The surface this antibody Fv covers is a patch of strands and loops, edged by a little helix, on a DUF6916 domain-containing protein from Chloroflexota. Its exposed side chains mix methionine, phenylalanine and valine with polar groups.

Target sequence: MLDKMTKDSFEPYVNQIFNLDLDGQGLVPLQLTSVVSHPAYSGYQRAAPEGATLRQEGFTLTFRGPTRPALPQRMYNLAHESIGKLDMIFLVPVGEDGHGRIYEAVFN

Starting design: VH: EVQLVQSGAEVKKPGESLKISCKGSGYSFTKHLIGWVRQMPGKGLEWMGIILPAINSIRYSPSFQGQVTISADKSISTAYLQWSSLKASDTAMYYCARGKSPDPTLHFWGQGTLVTVSS VL: DIQMTQSPSSLSASVGDRVTITCRASQSVDEELNWYQQKPGKAPKLLIYAADNLESGVPSRFSGSGSGTDFTLTISSLQPEDFATYYCQQDFPPPETFGQGTKVEVK

Here is the predicted structure of the unmutated complex.
Amino acid sequence: MLDKMTKDSFEPYVNQIFNLDLDGQGLVPLQLTSVVSHPAYSGYQRAAPEGATLRQEGFTLTFRGPTRPALPQRMYNLAHESIGKLDMIFLVPVGEDGHGRIYEAVFN
Amino acid sequence: EVQLVQSGAEVKKPGESLKISCKGSGYSFTKHLIGWVRQMPGKGLEWMGIILPAINSIRYSPSFQGQVTISADKSISTAYLQWSSLKASDTAMYYCARGKSPDPTLHFWGQGTLVTVSS
Amino acid sequence: DIQMTQSPSSLSASVGDRVTITCRASQSVDEELNWYQQKPGKAPKLLIYAADNLESGVPSRFSGSGSGTDFTLTISSLQPEDFATYYCQQDFPPPETFGQGTKVEVK
């Protein structure tokens, strides 16, 4: 299911809360703050007109969570009221700002 | 018994393309993160990037972004590292390694693939 | 990028010695610090993850400690199979970086 989702699957829910299930020990609220598209592939490759296979669109979800708990990078299970379950999200902490801890999930 | 078996050593010239492989066995391939690590001759370890095959989630070190392509073929439980145009400075040992789901920490390592690029 | 600096770069030791290797991060990495062992011609082997967790199958003479910027790998009584190069590696924040390595040689 996740491998078929696109930027449009998440964009309507920017600024909404996704709940992370911390292995049954409670829910950690993560606010989706942005969804940004990018080329799905990376690396130095010659572009050809038939390079349609090389122009798959990926996207990155950015979340803000509380400063505690500080979540290490790993795969997590998330849920959203409208989308439902989002299992096996590889979530990577990328920093903190004055409002919380920032995480990214990349979909290529 | 978890195993990661990498393709054999390569001798190439600058400007040639190359795709090396890492075949996983003894586990559910798509549910575990696969990382790539470079070791230049006589040097330390360098983290290159990581892929989650189940959802094709790929993250690169900035030093390697745009320099290599990481990919996977789920149907044959194989991850790949690929160059479109090799340089002499790409001469190195390349390791694939697997995390333990859900952990990305590299627990199981392939045997390495030596890539030699010389004119 | 976070620079990971190991000390010493190399050391000579005898079987039975207590060996201590340090790793300093240029900024806090919380507890997200791993230790690897590598012998010549072999792939790295994970010893310690998340600063102080011993990987399964690793002998109890290995231990890790620290948090933030300063971390230590200790071998309480060096064995013949422990002569190798040791690397620390941080995985917060991106990009992941390794220390330059510490070579432990026979005295």

Every structure here, and every verdict on binding, is computed rather than measured. Numbering is sequential along each chain and follows no antibody scheme. Binder residues are marked heavy-chain or light-chain, and all others belong to the target. Each design modifies the baseline, the best design so far.

## Heavy-chain L33V

Heavy-chain Leu33, in CDR-H1, rests against the target's Met75 and Phe90. Does L33V compromise binding?

Result: It doesn't; predicted binding is much stronger, and this becomes the baseline. Valine keeps both contacts, and heavy-chain Leu52 now reaches Phe90. The shorter side chain may let its neighbors settle around that ring.

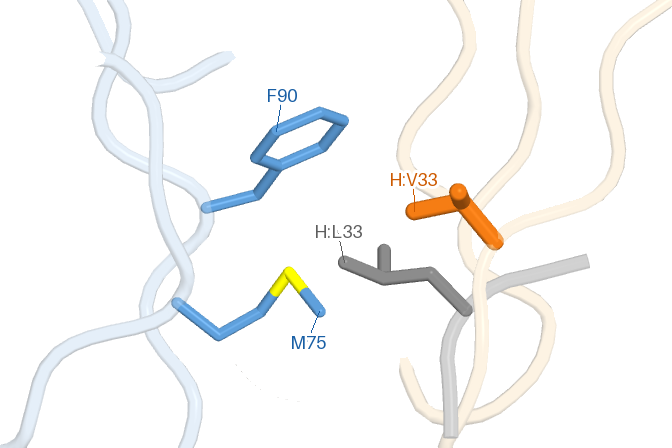
Heavy-chain L33V beside Met75 and Phe90, with the old side chain gray, the new one orange and target residues blue. Dashes in these pictures mark polar contacts in a single prediction; the description keeps to bonds found in a majority of the models.

## Heavy-chain P102S, light-chain D91A

Heavy-chain Pro102 (CDR-H3) lies against Arg74 and Met75, sharing a backbone hydrogen bond with the latter. The backbone of light-chain Asp91 (CDR-L3) bonds to Gln73. What should we expect from P102S with D91A?

Result: Probably weaker binding. Serine's backbone bonds to Gln73 instead, alanine makes no steady contact, and the pose shifts, parting heavy-chain Val33 from Met75 and Phe90. Losing proline's rigidity could be responsible, though either substitution may contribute.

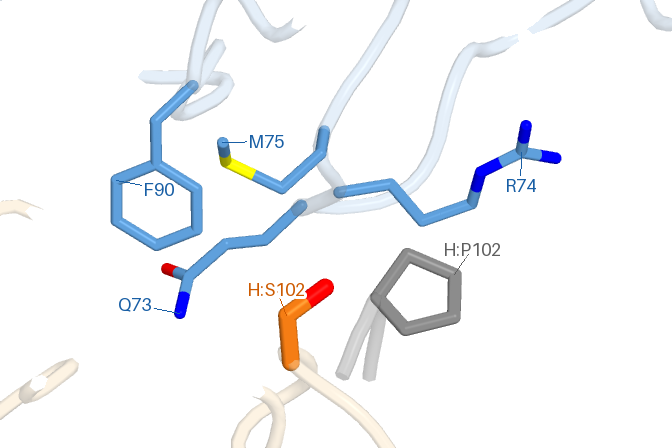
Heavy-chain P102S with Gln73, Arg74, Met75 and Phe90.

## Heavy-chain I55Y, light-chain P93E

Heavy-chain Ile55 (CDR-H2) touches Leu2, while light-chain Pro93 (CDR-L3) grazes the target's Pro93 and Val94. Do I55Y and P93E hurt or help?

Result: They help greatly in the prediction, and both enter the baseline. Tyrosine spans Leu2, Asp3, Met88 and Phe107 and hydrogen-bonds to the Asp87 backbone, while glutamate makes little contact. The pose shifts, adding salt bridges from heavy-chain Arg59 to Glu104 and heavy-chain Asp103 to Arg74. A broad ring with a polar tip seems suited to this mixed patch, but its contribution isn't isolated.

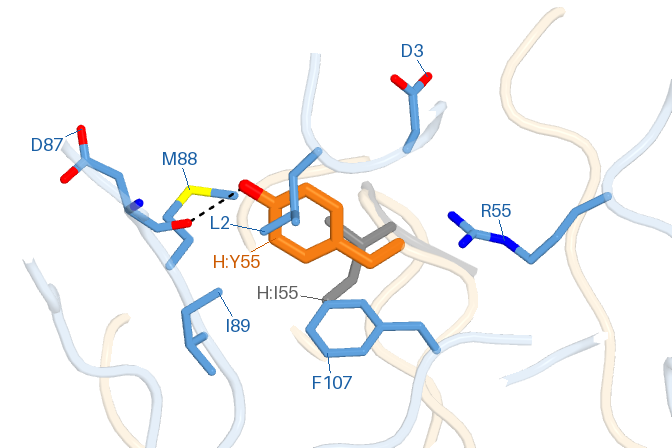
Heavy-chain I55Y among Leu2, Asp3, Asp87, Met88 and Phe107.

## Heavy-chain Y55L and P102W

Heavy-chain Tyr55 covers that patch, and heavy-chain Pro102 sits on Arg74 and Met75. Would Y55L with P102W make the binder better or worse?

Result: Much worse, as modelled. Leucine retains only Leu2 and Phe107. Tryptophan keeps the Met75 backbone bond and reaches Asn77 and Met88, but leaves Arg74. Reduced coverage by leucine, a disturbed CDR-H3, or both could explain the drop.

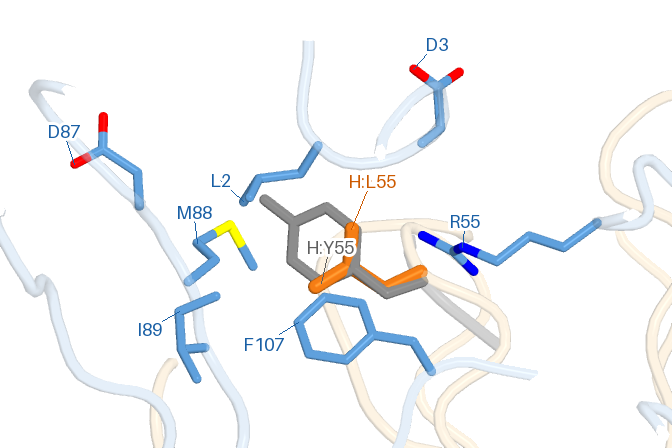
Heavy-chain Y55L among Leu2, Asp3, Asp87, Met88 and Phe107.

## Heavy-chain V33I and P104Q

Heavy-chain Val33 touches Phe90, and heavy-chain Pro104 (CDR-H3) meets Gln73, Arg74 and Phe90. Does the V33I and P104Q design bind more tightly or more loosely than the baseline?

Result: Far more loosely, by prediction. Isoleucine only skims Phe90, and glutamine gives up Gln73 and Arg74. Compact side chains may fit best around Phe90, although the two effects can't be separated.

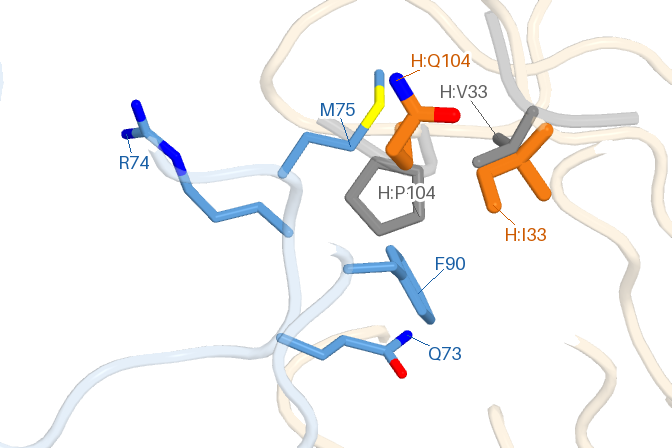
Heavy-chain V33I and P104Q with Gln73, Arg74, Met75 and Phe90.

## Light-chain F92W

Light-chain Phe92 (CDR-L3) lies across the target's Ala70, Leu71, Pro72 and Pro93 and pairs backbones with Gln73. Does F92W compromise binding?

Result: No, predicted binding is intact, and the baseline stays. Tryptophan makes the same contacts, suggesting that one ring already covers the useful surface.

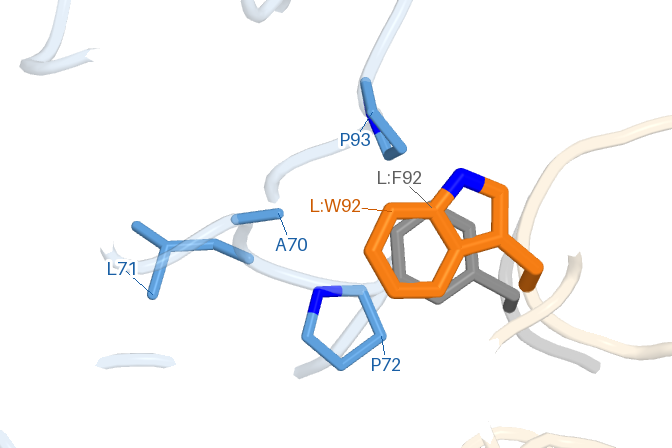
Light-chain F92W against the target's Ala70, Leu71, Pro72 and Pro93.

## Heavy-chain D103T, light-chain E96D

Heavy-chain Asp103 (CDR-H3) forms a salt bridge with Arg74, and light-chain Glu96 (CDR-L3) hydrogen-bonds to Gln73. What might D103T and E96D do to binding?

Result: They are predicted to strengthen it, and both join the baseline. Threonine loses the bridge, aspartate keeps the Gln73 bond, and light-chain Pro94 gains contact with Gln73. The shorter acid may draw CDR-L3 closer, and exposed salt bridges often contribute little, but the contacts don't settle the cause.

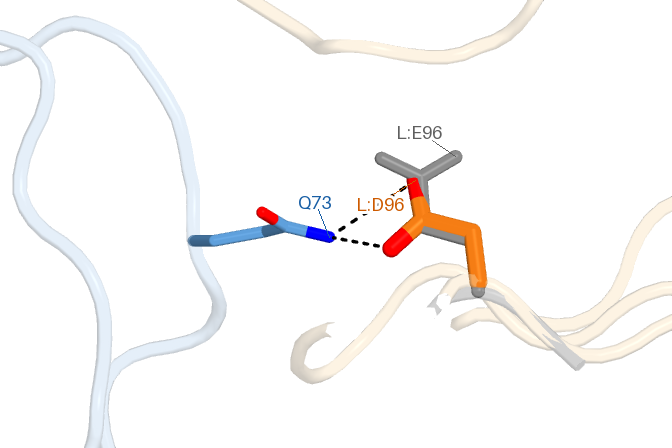
Light-chain E96D beside Gln73.

## Heavy-chain I58R, light-chain P94L

Heavy-chain Ile58 (CDR-H2) brushes Val106 and Asn108, while light-chain Pro94 rests on Gln73 and Val92. Do I58R and P94L help or hurt?

Result: They hurt predicted binding. Arginine reaches Ala40, Tyr41 and Asn108, and leucine keeps proline's partners. However, heavy-chain Asn56 loses one bond to Asn108, and heavy-chain Pro102 slips off Arg74. The added bulk may cost a good fit elsewhere.

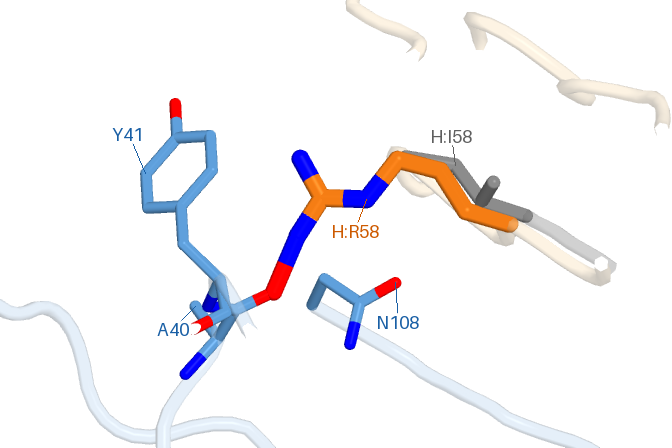
Heavy-chain I58R with Ala40, Tyr41 and Asn108.

## Heavy-chain R59Y, light-chain D30N

Heavy-chain Arg59 (CDR-H2) touches Val92 and pairs with Glu104. Light-chain Asp30 (CDR-L1) hardly reaches Ala70. Would R59Y with D30N be better or worse?

Result: Neither, as computed, so the baseline stands. Tyrosine contacts Phe90, Val92 and Val106 and bonds to the backbones of Phe90 and Val106, while asparagine bonds to the Ala70 backbone. These gains may simply offset the lost salt bridge.

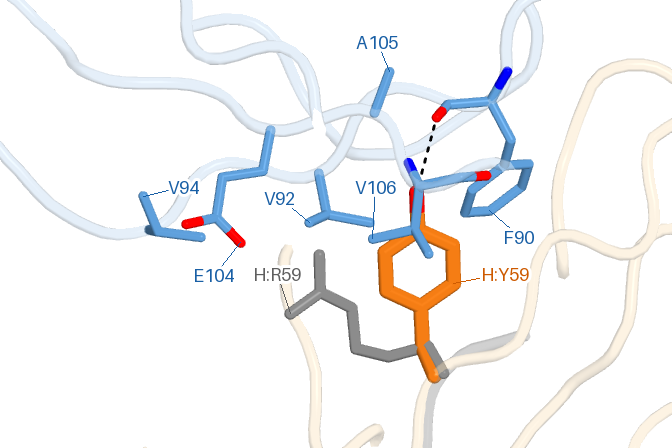
Heavy-chain R59Y with Phe90, Val92, Glu104 and Val106.

## Heavy-chain N56T, light-chain F92Y

Heavy-chain Asn56 (CDR-H2) holds Asn108 through packing and backbone bonds, and light-chain Phe92 covers the loop around Pro72. Is binding tighter or looser with N56T and F92Y?

Result: Neither; it is expected to be about the same, and neither substitution is kept. Threonine preserves the backbone pairing with Asn108, and tyrosine keeps all its predecessor's contacts except Ala70. That is apparently enough.

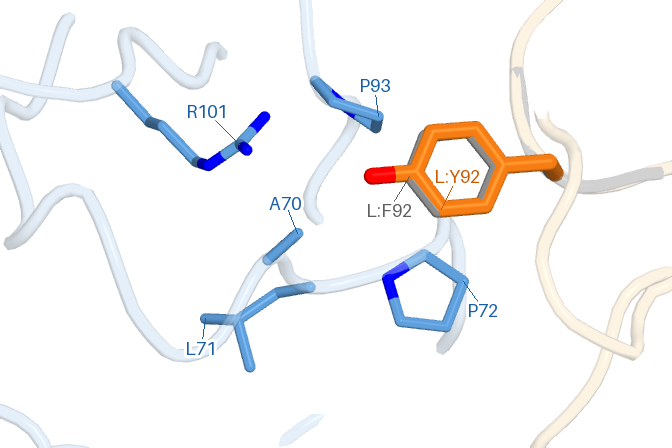
Light-chain F92Y with the target's Ala70, Leu71, Pro72 and Pro93.

## Heavy-chain Y55K, light-chain F92D

Heavy-chain Tyr55 and light-chain Phe92 lay their rings on separate patches, around Met88 and Pro72 respectively. Do Y55K and F92D compromise binding?

Result: Yes, predicted binding is severely compromised. No reliable bound arrangement emerges, so there are no new contacts to read. Placing charges on two largely nonpolar patches is plausibly too costly.

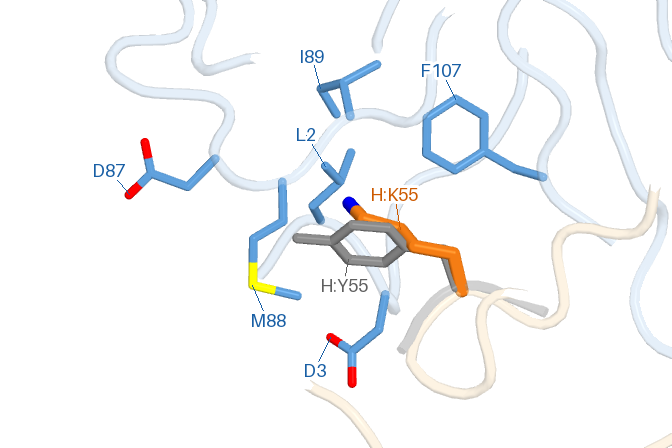
Heavy-chain Y55K laid onto the earlier design's pose, near Leu2, Asp3, Met88 and Phe107.

## Heavy-chain S101Y

Heavy-chain Ser101 (CDR-H3) makes only glancing contact with Met75. What, if anything, should S101Y do?

Result: Probably nothing; modelled binding is similar, and serine stays. Tyrosine does settle against Met75, but perhaps adds little where heavy-chain Pro102 already makes contact.

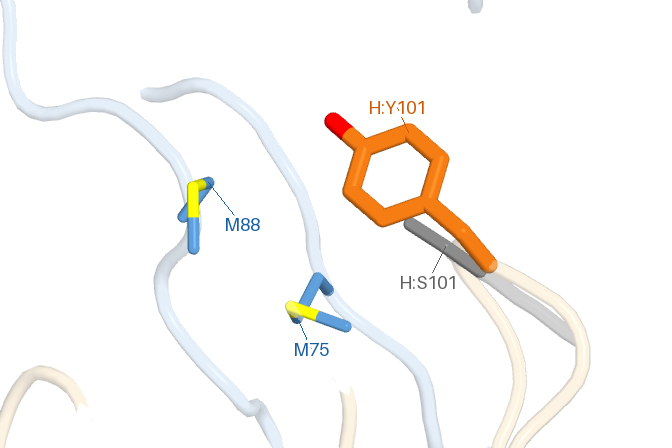
Heavy-chain S101Y near Met75 and Met88.

## Heavy-chain A54G, light-chain D30L

Heavy-chain Ala54 (CDR-H2) grazes Asp3 and Met88, as light-chain Asp30 does Ala70. Do A54G and D30L hurt or help?

Result: Neither, in the prediction, leaving the baseline unchanged. Glycine just brushes Asp3. Leucine gains Ala70 while light-chain Phe92 loses Ala70 and Leu71, which looks like an even trade.

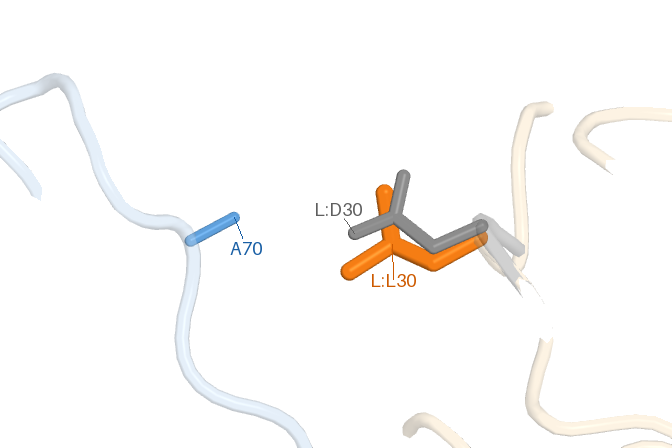
Light-chain D30L beside Ala70.

## Heavy-chain N56M and R59I

Heavy-chain Asn56 holds Asn108, and heavy-chain Arg59 meets Val92 and Glu104. Would N56M with R59I make a better or worse binder?

Result: Neither, as modelled, so they aren't carried forward. Methionine keeps the Asn108 bonds, presumably because they use its backbone. Isoleucine touches Phe90 and Val92, perhaps compensating for the missing salt bridge.

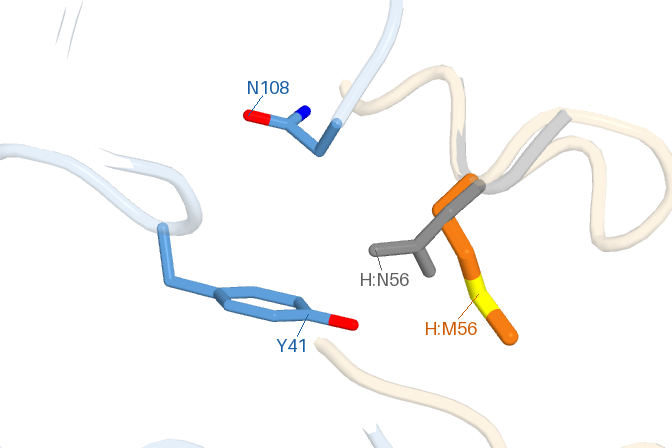
Heavy-chain N56M with Tyr41 and Asn108.

## Heavy-chain Y55K, light-chain E93D

Heavy-chain Tyr55 covers Leu2, Asp3, Met88 and Phe107, while light-chain Glu93 skims the target's Gln73 and Pro93. Do Y55K and E93D tighten or loosen binding?

Result: They are predicted to loosen it. Lysine keeps much of the packing and forms a salt bridge with Asp3, but lacks tyrosine's backbone pairing with Asn108. Aspartate rests on the target's Pro93. A flexible, charged chain may be a poor replacement for the ring, though E93D could share the blame.

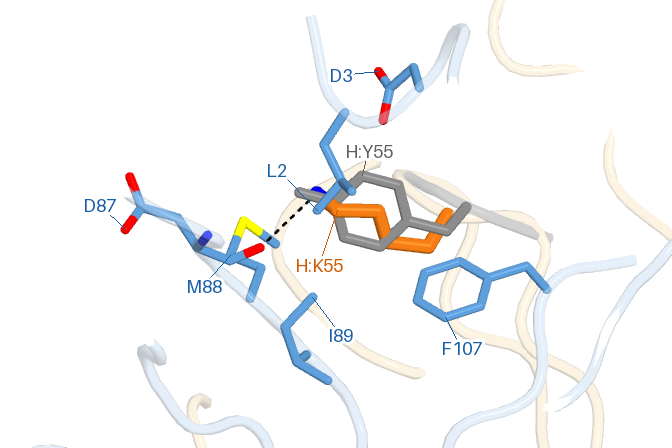
Heavy-chain Y55K among Leu2, Asp3, Asp87, Met88 and Phe107.

## What this target wants

The best design combines heavy-chain L33V, I55Y and D103T with light-chain P93E and E96D. It has a confidently modelled interface and is predicted to bind far better than the start.

Final design: VH: EVQLVQSGAEVKKPGESLKISCKGSGYSFTKHVIGWVRQMPGKGLEWMGIILPAYNSIRYSPSFQGQVTISADKSISTAYLQWSSLKASDTAMYYCARGKSPTPTLHFWGQGTLVTVSS VL: DIQMTQSPSSLSASVGDRVTITCRASQSVDEELNWYQQKPGKAPKLLIYAADNLESGVPSRFSGSGSGTDFTLTISSLQPEDFATYYCQQDFEPPDTFGQGTKVEVK

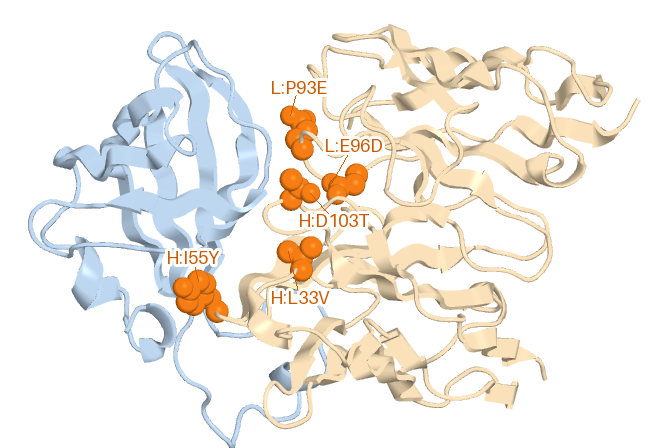
The final complex, with the target pale blue, the binder pale orange and side chains that differ from the start as orange spheres.

The predictions favor compact, nonpolar side chains around Met75 and Phe90. Valine at heavy-chain 33 is the one gain traced to a single substitution, and paired substitutions suggest keeping the prolines at heavy-chain 102 and 104.

On the flanks they favor rings: tyrosine at heavy-chain 55 against Leu2, Met88 and Phe107, and phenylalanine, tyrosine or tryptophan at light-chain 92 over Pro72. The best design also holds Gln73 with aspartate at light-chain 96 and the CDR-L3 backbone. Heavy-chain 56, which bonds to Asn108 through its backbone, tolerates varied side chains, as do heavy-chain 59 and light-chain 30.

The predictions argue against replacing the flanking rings with charged or smaller side chains, removing the CDR-H3 prolines, or enlarging heavy-chain 58 and light-chain 94 together. An extra contact or salt bridge seems worth less here than preserving the close fit across the patch.